Mutating a nanobody against a bacterial MazG domain protein

The target is a bacterial NTP pyrophosphohydrolase MazG putative catalytic core domain-containing protein.

Target sequence: MPTTVSRWILKCHQAARKKGFWDKERNVGEALMLVVSELGEAIETHRTGAFGIGQKDTFEDEIADALIRLFDLCGGLGIDIEKQMEWKMAFNEKREVRHGKAY

Starting nanobody, numbered sequentially along the chain: QVQLVESGGGMVQPGGSLRLSCAASGFTSTFLSSSWVRRAPGKGPEWVSDIFQNPSIIWYADSVKGRFTISRDNAKNTLYLQMNSLKPEDTALYYCARSTLDGGYVKTHWGQGTQVTVSS

The predicted pose of the binder on its target:
Amino acid sequence: MPTTVSRWILKCHQAARKKGFWDKERNVGEALMLVVSELGEAIETHRTGAFGIGQKDTFEDEIADALIRLFDLCGGLGIDIEKQMEWKMAFNEKREVRHGKAY
Amino acid sequence: QVQLVESGGGMVQPGGSLRLSCAASGFTSTFLSSSWVRRAPGKGPEWVSDIFQNPSIIWYADSVKGRFTISRDNAKNTLYLQMNSLKPEDTALYYCARSTLDGGYVKTHWGQGTQVTVSS
Repeated sequence: MPTTVSRWILKCHQAARKKGFWDKERNVGEALMLVVSELGEAIETHRTGAFGIGQKDTFEDEIADALIRLFDLCGGLGIDIEKQMEWKMAFNEKREVRHGKAY
Repeated sequence: QVQLVESGGGMVQPGGSLRLSCAASGFTSTFLSSSWVRRAPGKGPEWVSDIFQNPSIIWYADSVKGRFTISRDNAKNTLYLQMNSLKPEDTALYYCARSTLDGGYVKTHWGQGTQVTVSS
């Protein structure tokens, strides 16, 4: 069965297509910079204390915007990011933990 | 030189089936996805289904879910759309599309279309 991340990728990509974002050739570097722009907005909302689910121009809203753009891009590039995330999480769990904490 | 050629369209009665094919040739850029898009008389394009580089990732429009099946055969470089339980509303010119990555750009390439007519 499809997982939640894979479903979001399909949903985000189809929404972007309906809005015409993929009608012309699309520069991948530019698409990535738009994600960075959303994260920049997230920093500003965090700095000014603008928080809240279901509200525009909040930290949560800007994080959601960044994720929507990344999922759309994964759809446009045909990336199975959920599979890659599973692989990476398993890879990270097998790493030995470095001993000690620095204070 | 890239080419997408659709075939398999025709006239069919409601409840019937058709299988569309799209043969691809001349592509050297990295494959990203293939799609079926239809254009009914007097209407804009409607994306019907996508299949991605990972062929387990498939999308269908709500209007065709459960009735249409997208697939591809990499050895033959051919995309398919199996259309069952056809309705008059499925009457349209059906286009094959392929998206590729070239020089950091995602580009979509289009076929010429094949006509599907569902009528009594």

All structures and binding effects here are computed predictions, and none has been checked by experiment.

The first trial puts valine in place of Leu32, a CDR1 residue that rests against the target's Leu77. Predicted binding is essentially unchanged, so the starting design remains the current lead. Valine still reaches Leu77, which suggests that either aliphatic side chain will serve. Elsewhere, the binder's Lys107 loses its salt bridge to target Glu25, at no evident net cost.

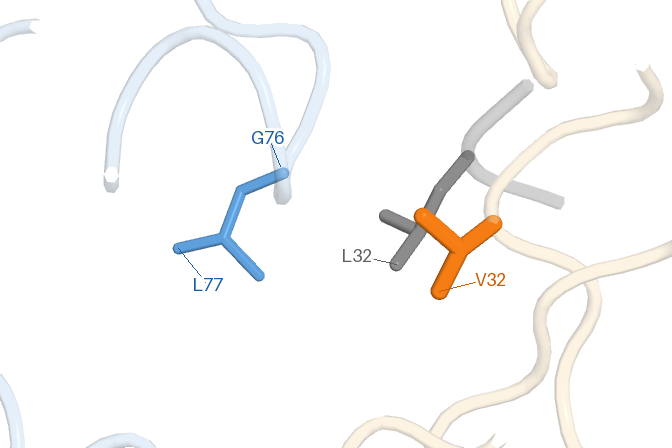
Valine (orange) in place of binder Leu32 (gray), with target Gly76 and Leu77 in blue. Each close-up shows one of several predicted models, with close polar atoms joined by dashes; the text follows the consensus of the predictions, so the two can differ.

Trial 2 puts glycine in place of Asn54 in CDR2, which hydrogen bonds to the target's Asp80. The mutant is a better predicted binder and becomes the current lead. The Asp80 bond gives way to a hydrogen bond between the backbones of Gly54 and target Gly78. Glycine's small size and conformational freedom probably let the loop settle closer to the target.

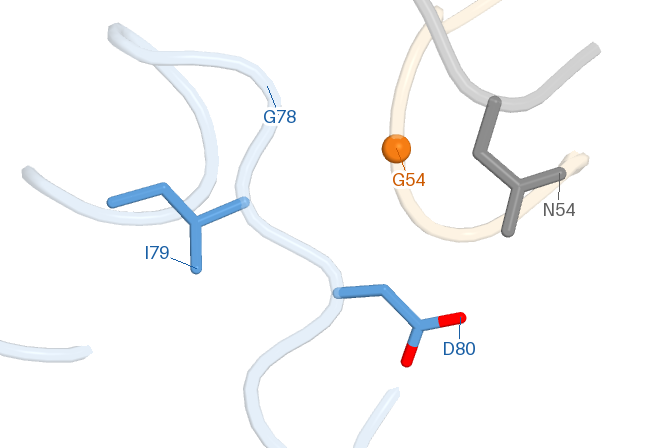
Glycine in place of binder Asn54, with target Gly78, Ile79 and Asp80.

Trial 3 tries glycine in place of Phe52, a CDR2 residue whose ring lies against Leu10 and His13 on a target helix. This is predicted to weaken binding, and phenylalanine stays. The model yields no reliable placement of the nanobody, so there are no new contacts to interpret, though losing the ring's packing is a plausible cause.

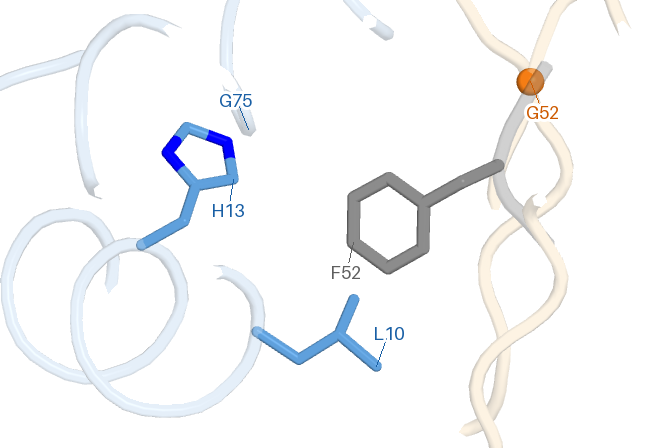
Glycine in place of binder Phe52, with target Leu10, His13 and Gly75.

In CDR3, trial 4 puts lysine in place of Tyr105, which lies along the target loop of Glu25, Arg26 and Asn27 and hydrogen bonds to Asn27. Predicted binding is about the same, and the mutation is not kept. Lysine forms a salt bridge with Glu25 and still touches Asn27, but gives up the hydrogen bond and the Arg26 contact. The gain and losses may roughly cancel.

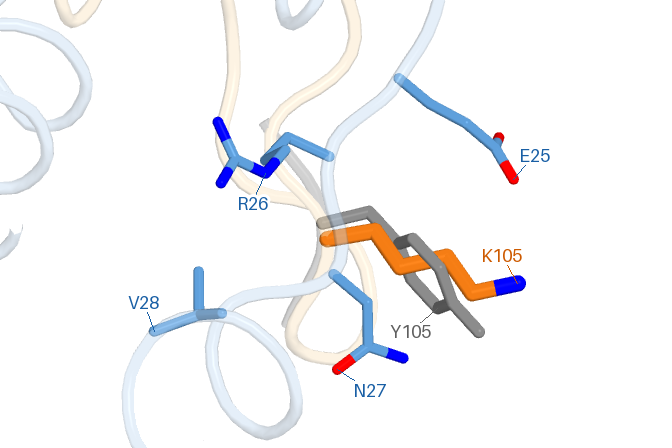
Lysine in place of binder Tyr105, with target Glu25, Arg26, Asn27 and Val28.

Trial 5 puts arginine in place of Gln53, a CDR2 residue that only grazes target Gly78. The mutation is predicted to strengthen binding and joins Gly54 in the current lead. Arginine sits against Gly78 and hydrogen bonds to the backbone of target Leu77, while binder Val106 loses contact with that leucine. A long side chain tipped with hydrogen bond donors likely suits this spot, since the end of a helix typically leaves backbone carbonyls available.

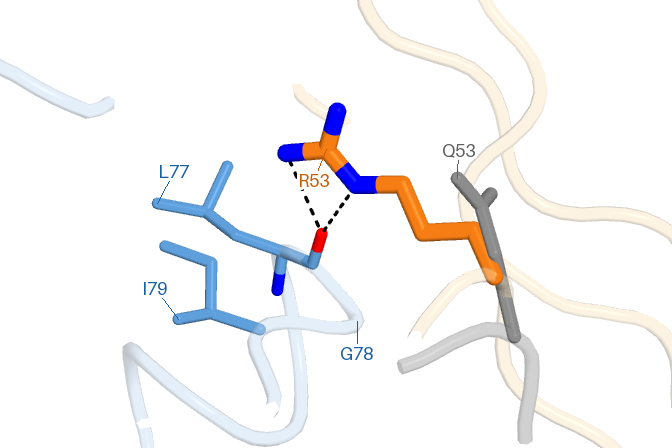
Arginine in place of binder Gln53, with target Leu77, Gly78 and Ile79.

With Arg53 now beside it, trial 6 tests glycine in place of binder Phe52, whose ring touches target Leu10, His13 and Gly78. The result is a much poorer predicted binder and is set aside. Glycine hardly reaches Gly78, and the nanobody shifts. Its Asp50 loses a hydrogen bond to target Gln14 and a salt bridge to target Arg17, and its Arg53 comes off Gly78. New hydrogen bonds from binder Ser99 and Thr108 to Arg17 do not compensate. The ring seems to help position its neighbors.

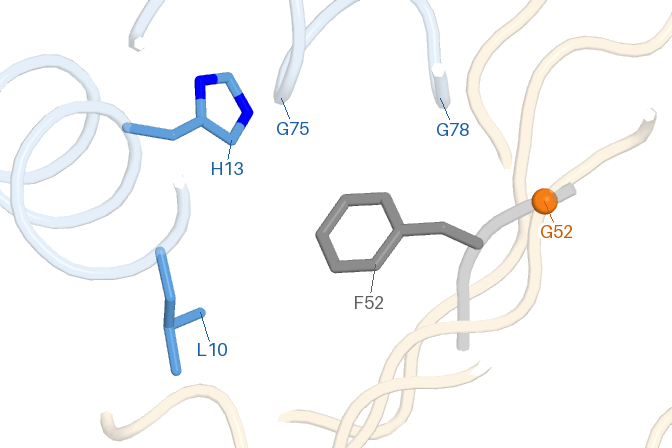
Glycine in place of binder Phe52, with target Leu10, His13, Gly75 and Gly78.

Trial 7 puts asparagine back in place of binder Gly54, whose backbone bonds to that of target Gly78. The reversal is predicted to weaken binding, so glycine stays. Asparagine recovers its hydrogen bond to target Asp80, but the backbone bond goes, as do binder Phe52's contact with Gly78 and binder Arg53's bond to target Leu77. This supports the idea that glycine lets the whole segment fit closely.

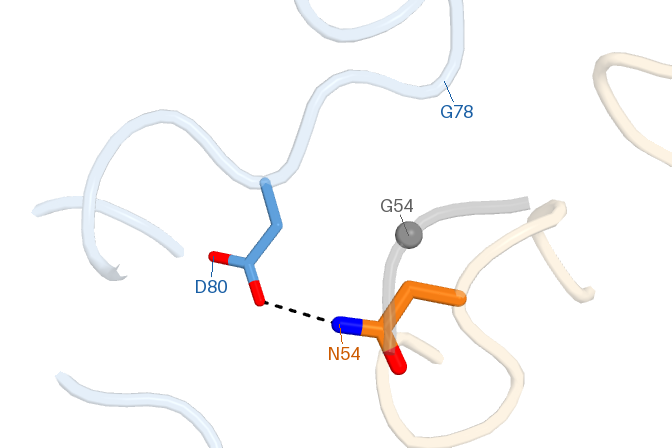
Asparagine in place of binder Gly54, with target Gly78 and Asp80.

Trial 8 tries serine in place of binder Phe52, the ring against target Leu10, His13 and Gly78. Predicted binding weakens sharply, and the current lead stands. Serine only brushes Gly78, and binder Asp50 again loses its links to target Gln14 and Arg17. The binder's Trp47 now meets Gln14, and its Ser99 and Thr108 bond to Arg17. A small polar side chain apparently cannot fill the space the ring leaves.

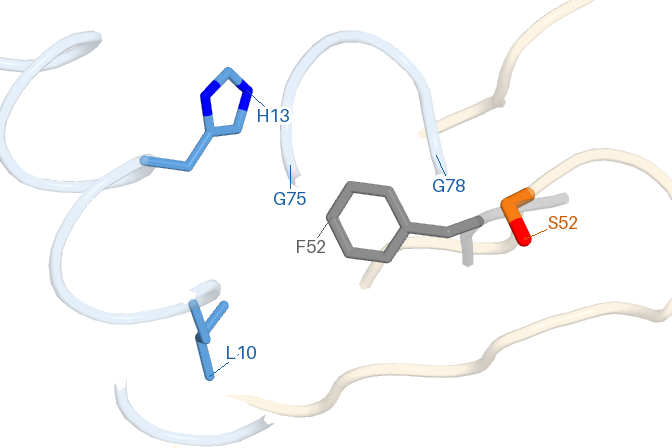
Serine in place of binder Phe52, with target Leu10, His13, Gly75 and Gly78.

Trial 9 puts glutamine in place of Trp59, a CDR2 residue that covers target Leu10 and Gln14. This makes a far poorer predicted binder, and tryptophan is retained. Glutamine touches Leu10 but not Gln14, and binder Phe52 loses its own contact with Leu10. The two aromatic residues probably work together to bury that leucine, a job for which a flexible amide is poorly suited.

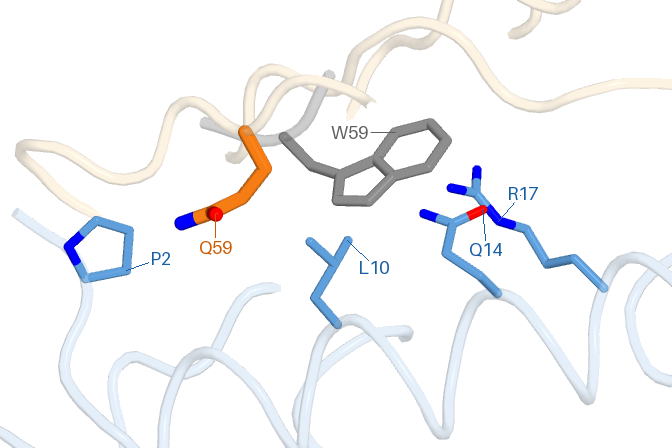
Glutamine in place of binder Trp59, with target Pro2, Leu10, Gln14 and Arg17.

Trial 10 tests tyrosine in place of binder Phe52, which contacts target Leu10, His13 and Gly78. Predicted binding holds about level, and the current lead keeps phenylalanine. Tyrosine preserves those contacts, reaches target Gly75 and hydrogen bonds to target Gln14. The ring appears to be what matters, and the new bond may only repay the cost of taking a hydroxyl out of water.

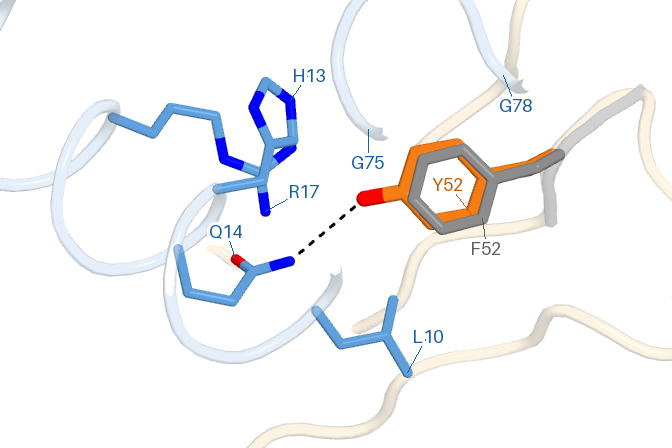
Tyrosine in place of binder Phe52, with target Leu10, His13, Gln14, Arg17, Gly75 and Gly78.

Trial 11 puts leucine in place of Ile57 in CDR2, which at this stage leans on target Asp80. The mutant is a better predicted binder, and Leu57 is carried forward with Arg53 and Gly54. Leucine keeps the Asp80 contact and also meets target Ser6 and Leu10, while binder Phe52 gains target Gly75. The two side chains are the same size, so the likely explanation is shape: branching farther from the backbone puts bulk nearer the target helix.

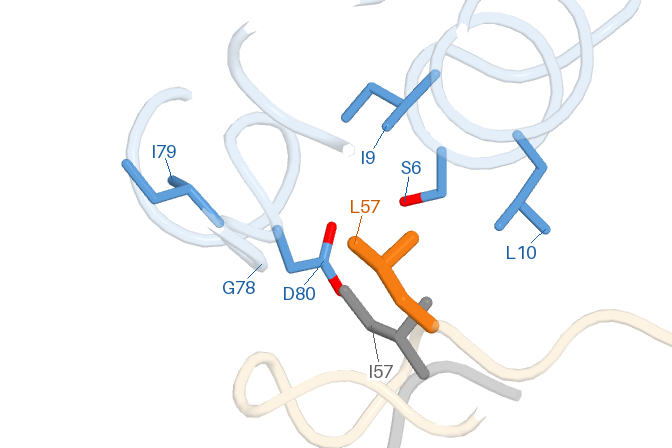
Leucine in place of binder Ile57, with target Ser6, Ile9, Leu10, Gly78, Ile79 and Asp80.

In CDR1, trial 12 puts tryptophan in place of Ser35, which makes only glancing contact with target Arg17. The mutation is predicted to weaken binding and is dropped. Tryptophan lies against Arg17, and binder Ser33 gains a hydrogen bond to it. However, the binder's Trp47 trades Arg17 for target Leu10 and Gln14, and its Phe52 loses target Leu10 and His13. The added bulk seems to disturb more useful packing than it supplies.

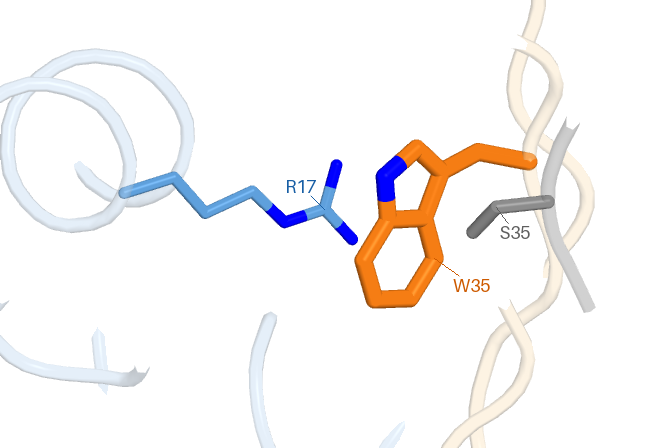
Tryptophan in place of binder Ser35, with target Arg17.

Trial 13 tries glycine in place of binder Phe52 with Leu57 present, where the ring touches target Leu10, His13, Gly75 and Gly78. It is a much poorer predicted binder, leaving the current lead unchanged. Only a faint contact with Gly78 remains at this position. Binder Leu57 now touches Gly78, but binder Gly54 loses its backbone bond there. Better packing nearby evidently cannot stand in for the ring.

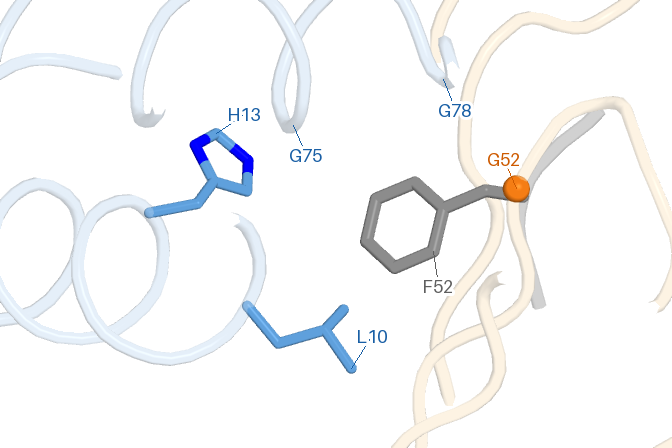
Glycine in place of binder Phe52, with target Leu10, His13, Gly75 and Gly78.

Trial 14 puts leucine in place of binder Phe52, starting from those same ring contacts. Binding is predicted to weaken, and the mutation is not adopted. Leucine holds on to target Leu10, Gly75 and Gly78 but misses His13, and the salt bridge from binder Lys107 to target Glu25 also disappears. The penalty is smaller than glycine's in the same design, suggesting that hydrophobic bulk does part of the job and a flat ring against His13 adds to it.

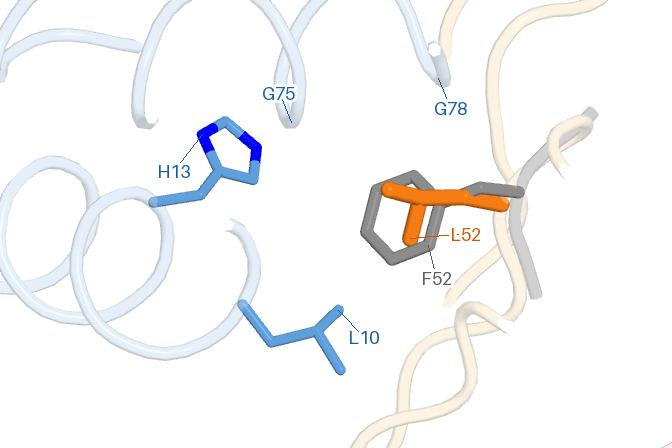
Leucine in place of binder Phe52, with target Leu10, His13, Gly75 and Gly78.

Trial 15 tests leucine in place of binder Gly54, the backbone partner of target Gly78. This is predicted to weaken binding greatly, so glycine remains. Leucine touches target Gly78, Ile79 and Asp80, but the backbone bond is gone. Binder Leu57 and Tyr105 lose target Asp80 and Arg26, respectively, while new hydrogen bonds join binder Ser35 to target Arg17 and binder Thr108 to the backbone of target Trp22 and Lys24. As with asparagine, a side chain here probably props the loop out of its closest fit.

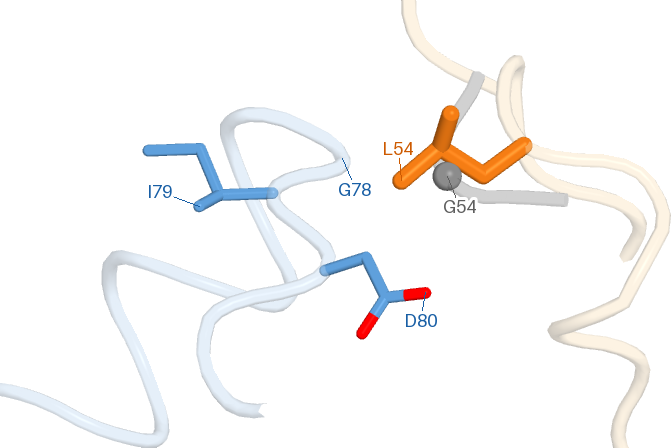
Leucine in place of binder Gly54, with target Gly78, Ile79 and Asp80.

Trial 16 puts tyrosine in place of Ser56, a CDR2 residue that hydrogen bonds to target Asp80. The mutant is a far poorer predicted binder and is discarded. Tyrosine scarcely contacts Asp80, and binder Leu57 loses that residue too. The hydrogen bonds from binder Gly54 to target Gly78 and from binder Asp50 to target Gln14 also break. Both side chains carry a hydroxyl, but tyrosine's likely sits too far out, on a ring too large for the site.

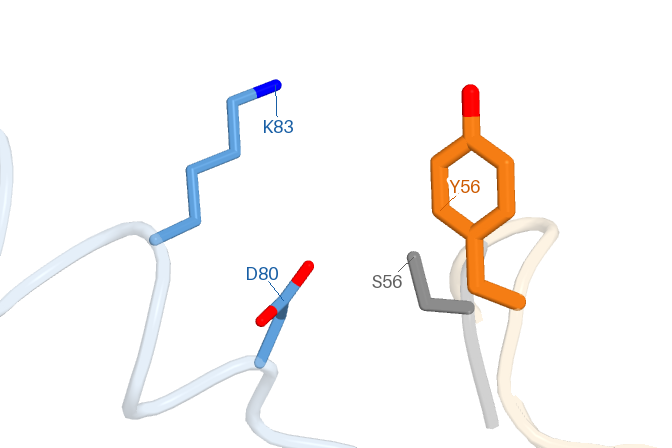
Tyrosine in place of binder Ser56, with target Asp80 and Lys83.

Trial 17 tries glutamate in place of binder Ser35, which lies just within reach of target Arg17. Predicted binding is much weaker, and serine stays. Glutamate forms a salt bridge with Arg17 and no losses show up elsewhere, so the contacts do not explain the result. One possibility is the cost of crowding a larger, charged group near binder Asp50, which already pairs with that arginine.

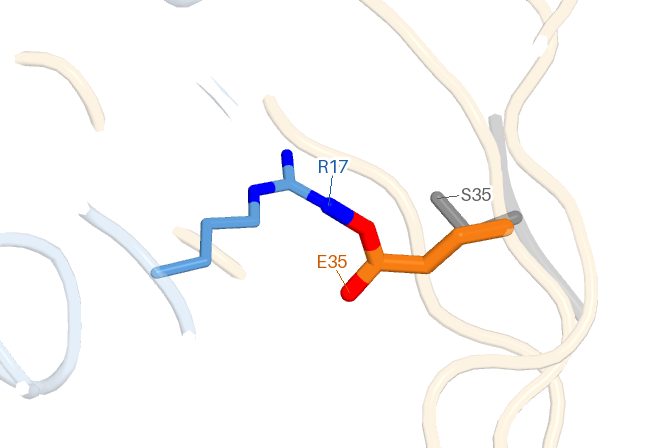
Glutamate in place of binder Ser35, with target Arg17.

The best design overall has arginine in place of Gln53, glycine in place of Asn54 and leucine in place of Ile57, all in CDR2. It is a far better predicted binder than the starting nanobody, and its interface is modeled with confidence.

Final sequence: QVQLVESGGGMVQPGGSLRLSCAASGFTSTFLSSSWVRRAPGKGPEWVSDIFRGPSLIWYADSVKGRFTISRDNAKNTLYLQMNSLKPEDTALYYCARSTLDGGYVKTHWGQGTQVTVSS

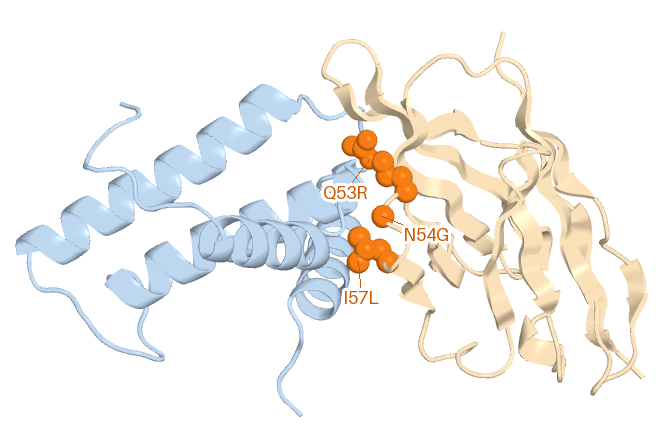
The whole final complex, with the target in pale blue, the binder in pale orange and the side chains that differ from the start as orange spheres.

Against this target, the predictions favor aromatic and aliphatic packing on the helix that carries Leu10, His13 and Gln14. On the binder, that means phenylalanine or tyrosine at 52, tryptophan over glutamine at 59, and leucine over isoleucine at 57. They also favor a close fit along target Leu77 to Asp80, with binder Arg53 and Gly54 bonding to the target's backbone and the small Ser56 bonding to Asp80.

Other modeled contacts are present in both the starting and final designs, although no trial mutates the residues involved. Binder Trp47, in the framework, and Asp50 engage target Arg17. In CDR3, Gly104 and Val106 pair with the backbone of target Val28 and Arg26, and the binder's Lys107 bridges to target Glu25. There is some latitude at binder position 32, which accepts leucine or valine, and at 105, which accepts tyrosine or lysine.

The predictions argue against removing the binder's rings at 52 and 59, adding a side chain at 54, putting a bulky residue at 56, or replacing Ser35 with something large or acidic. Even an added salt bridge or extra packing can accompany weaker predicted binding, so the favored mutations are those that improve the CDR2 fit while leaving its aromatic contacts in place.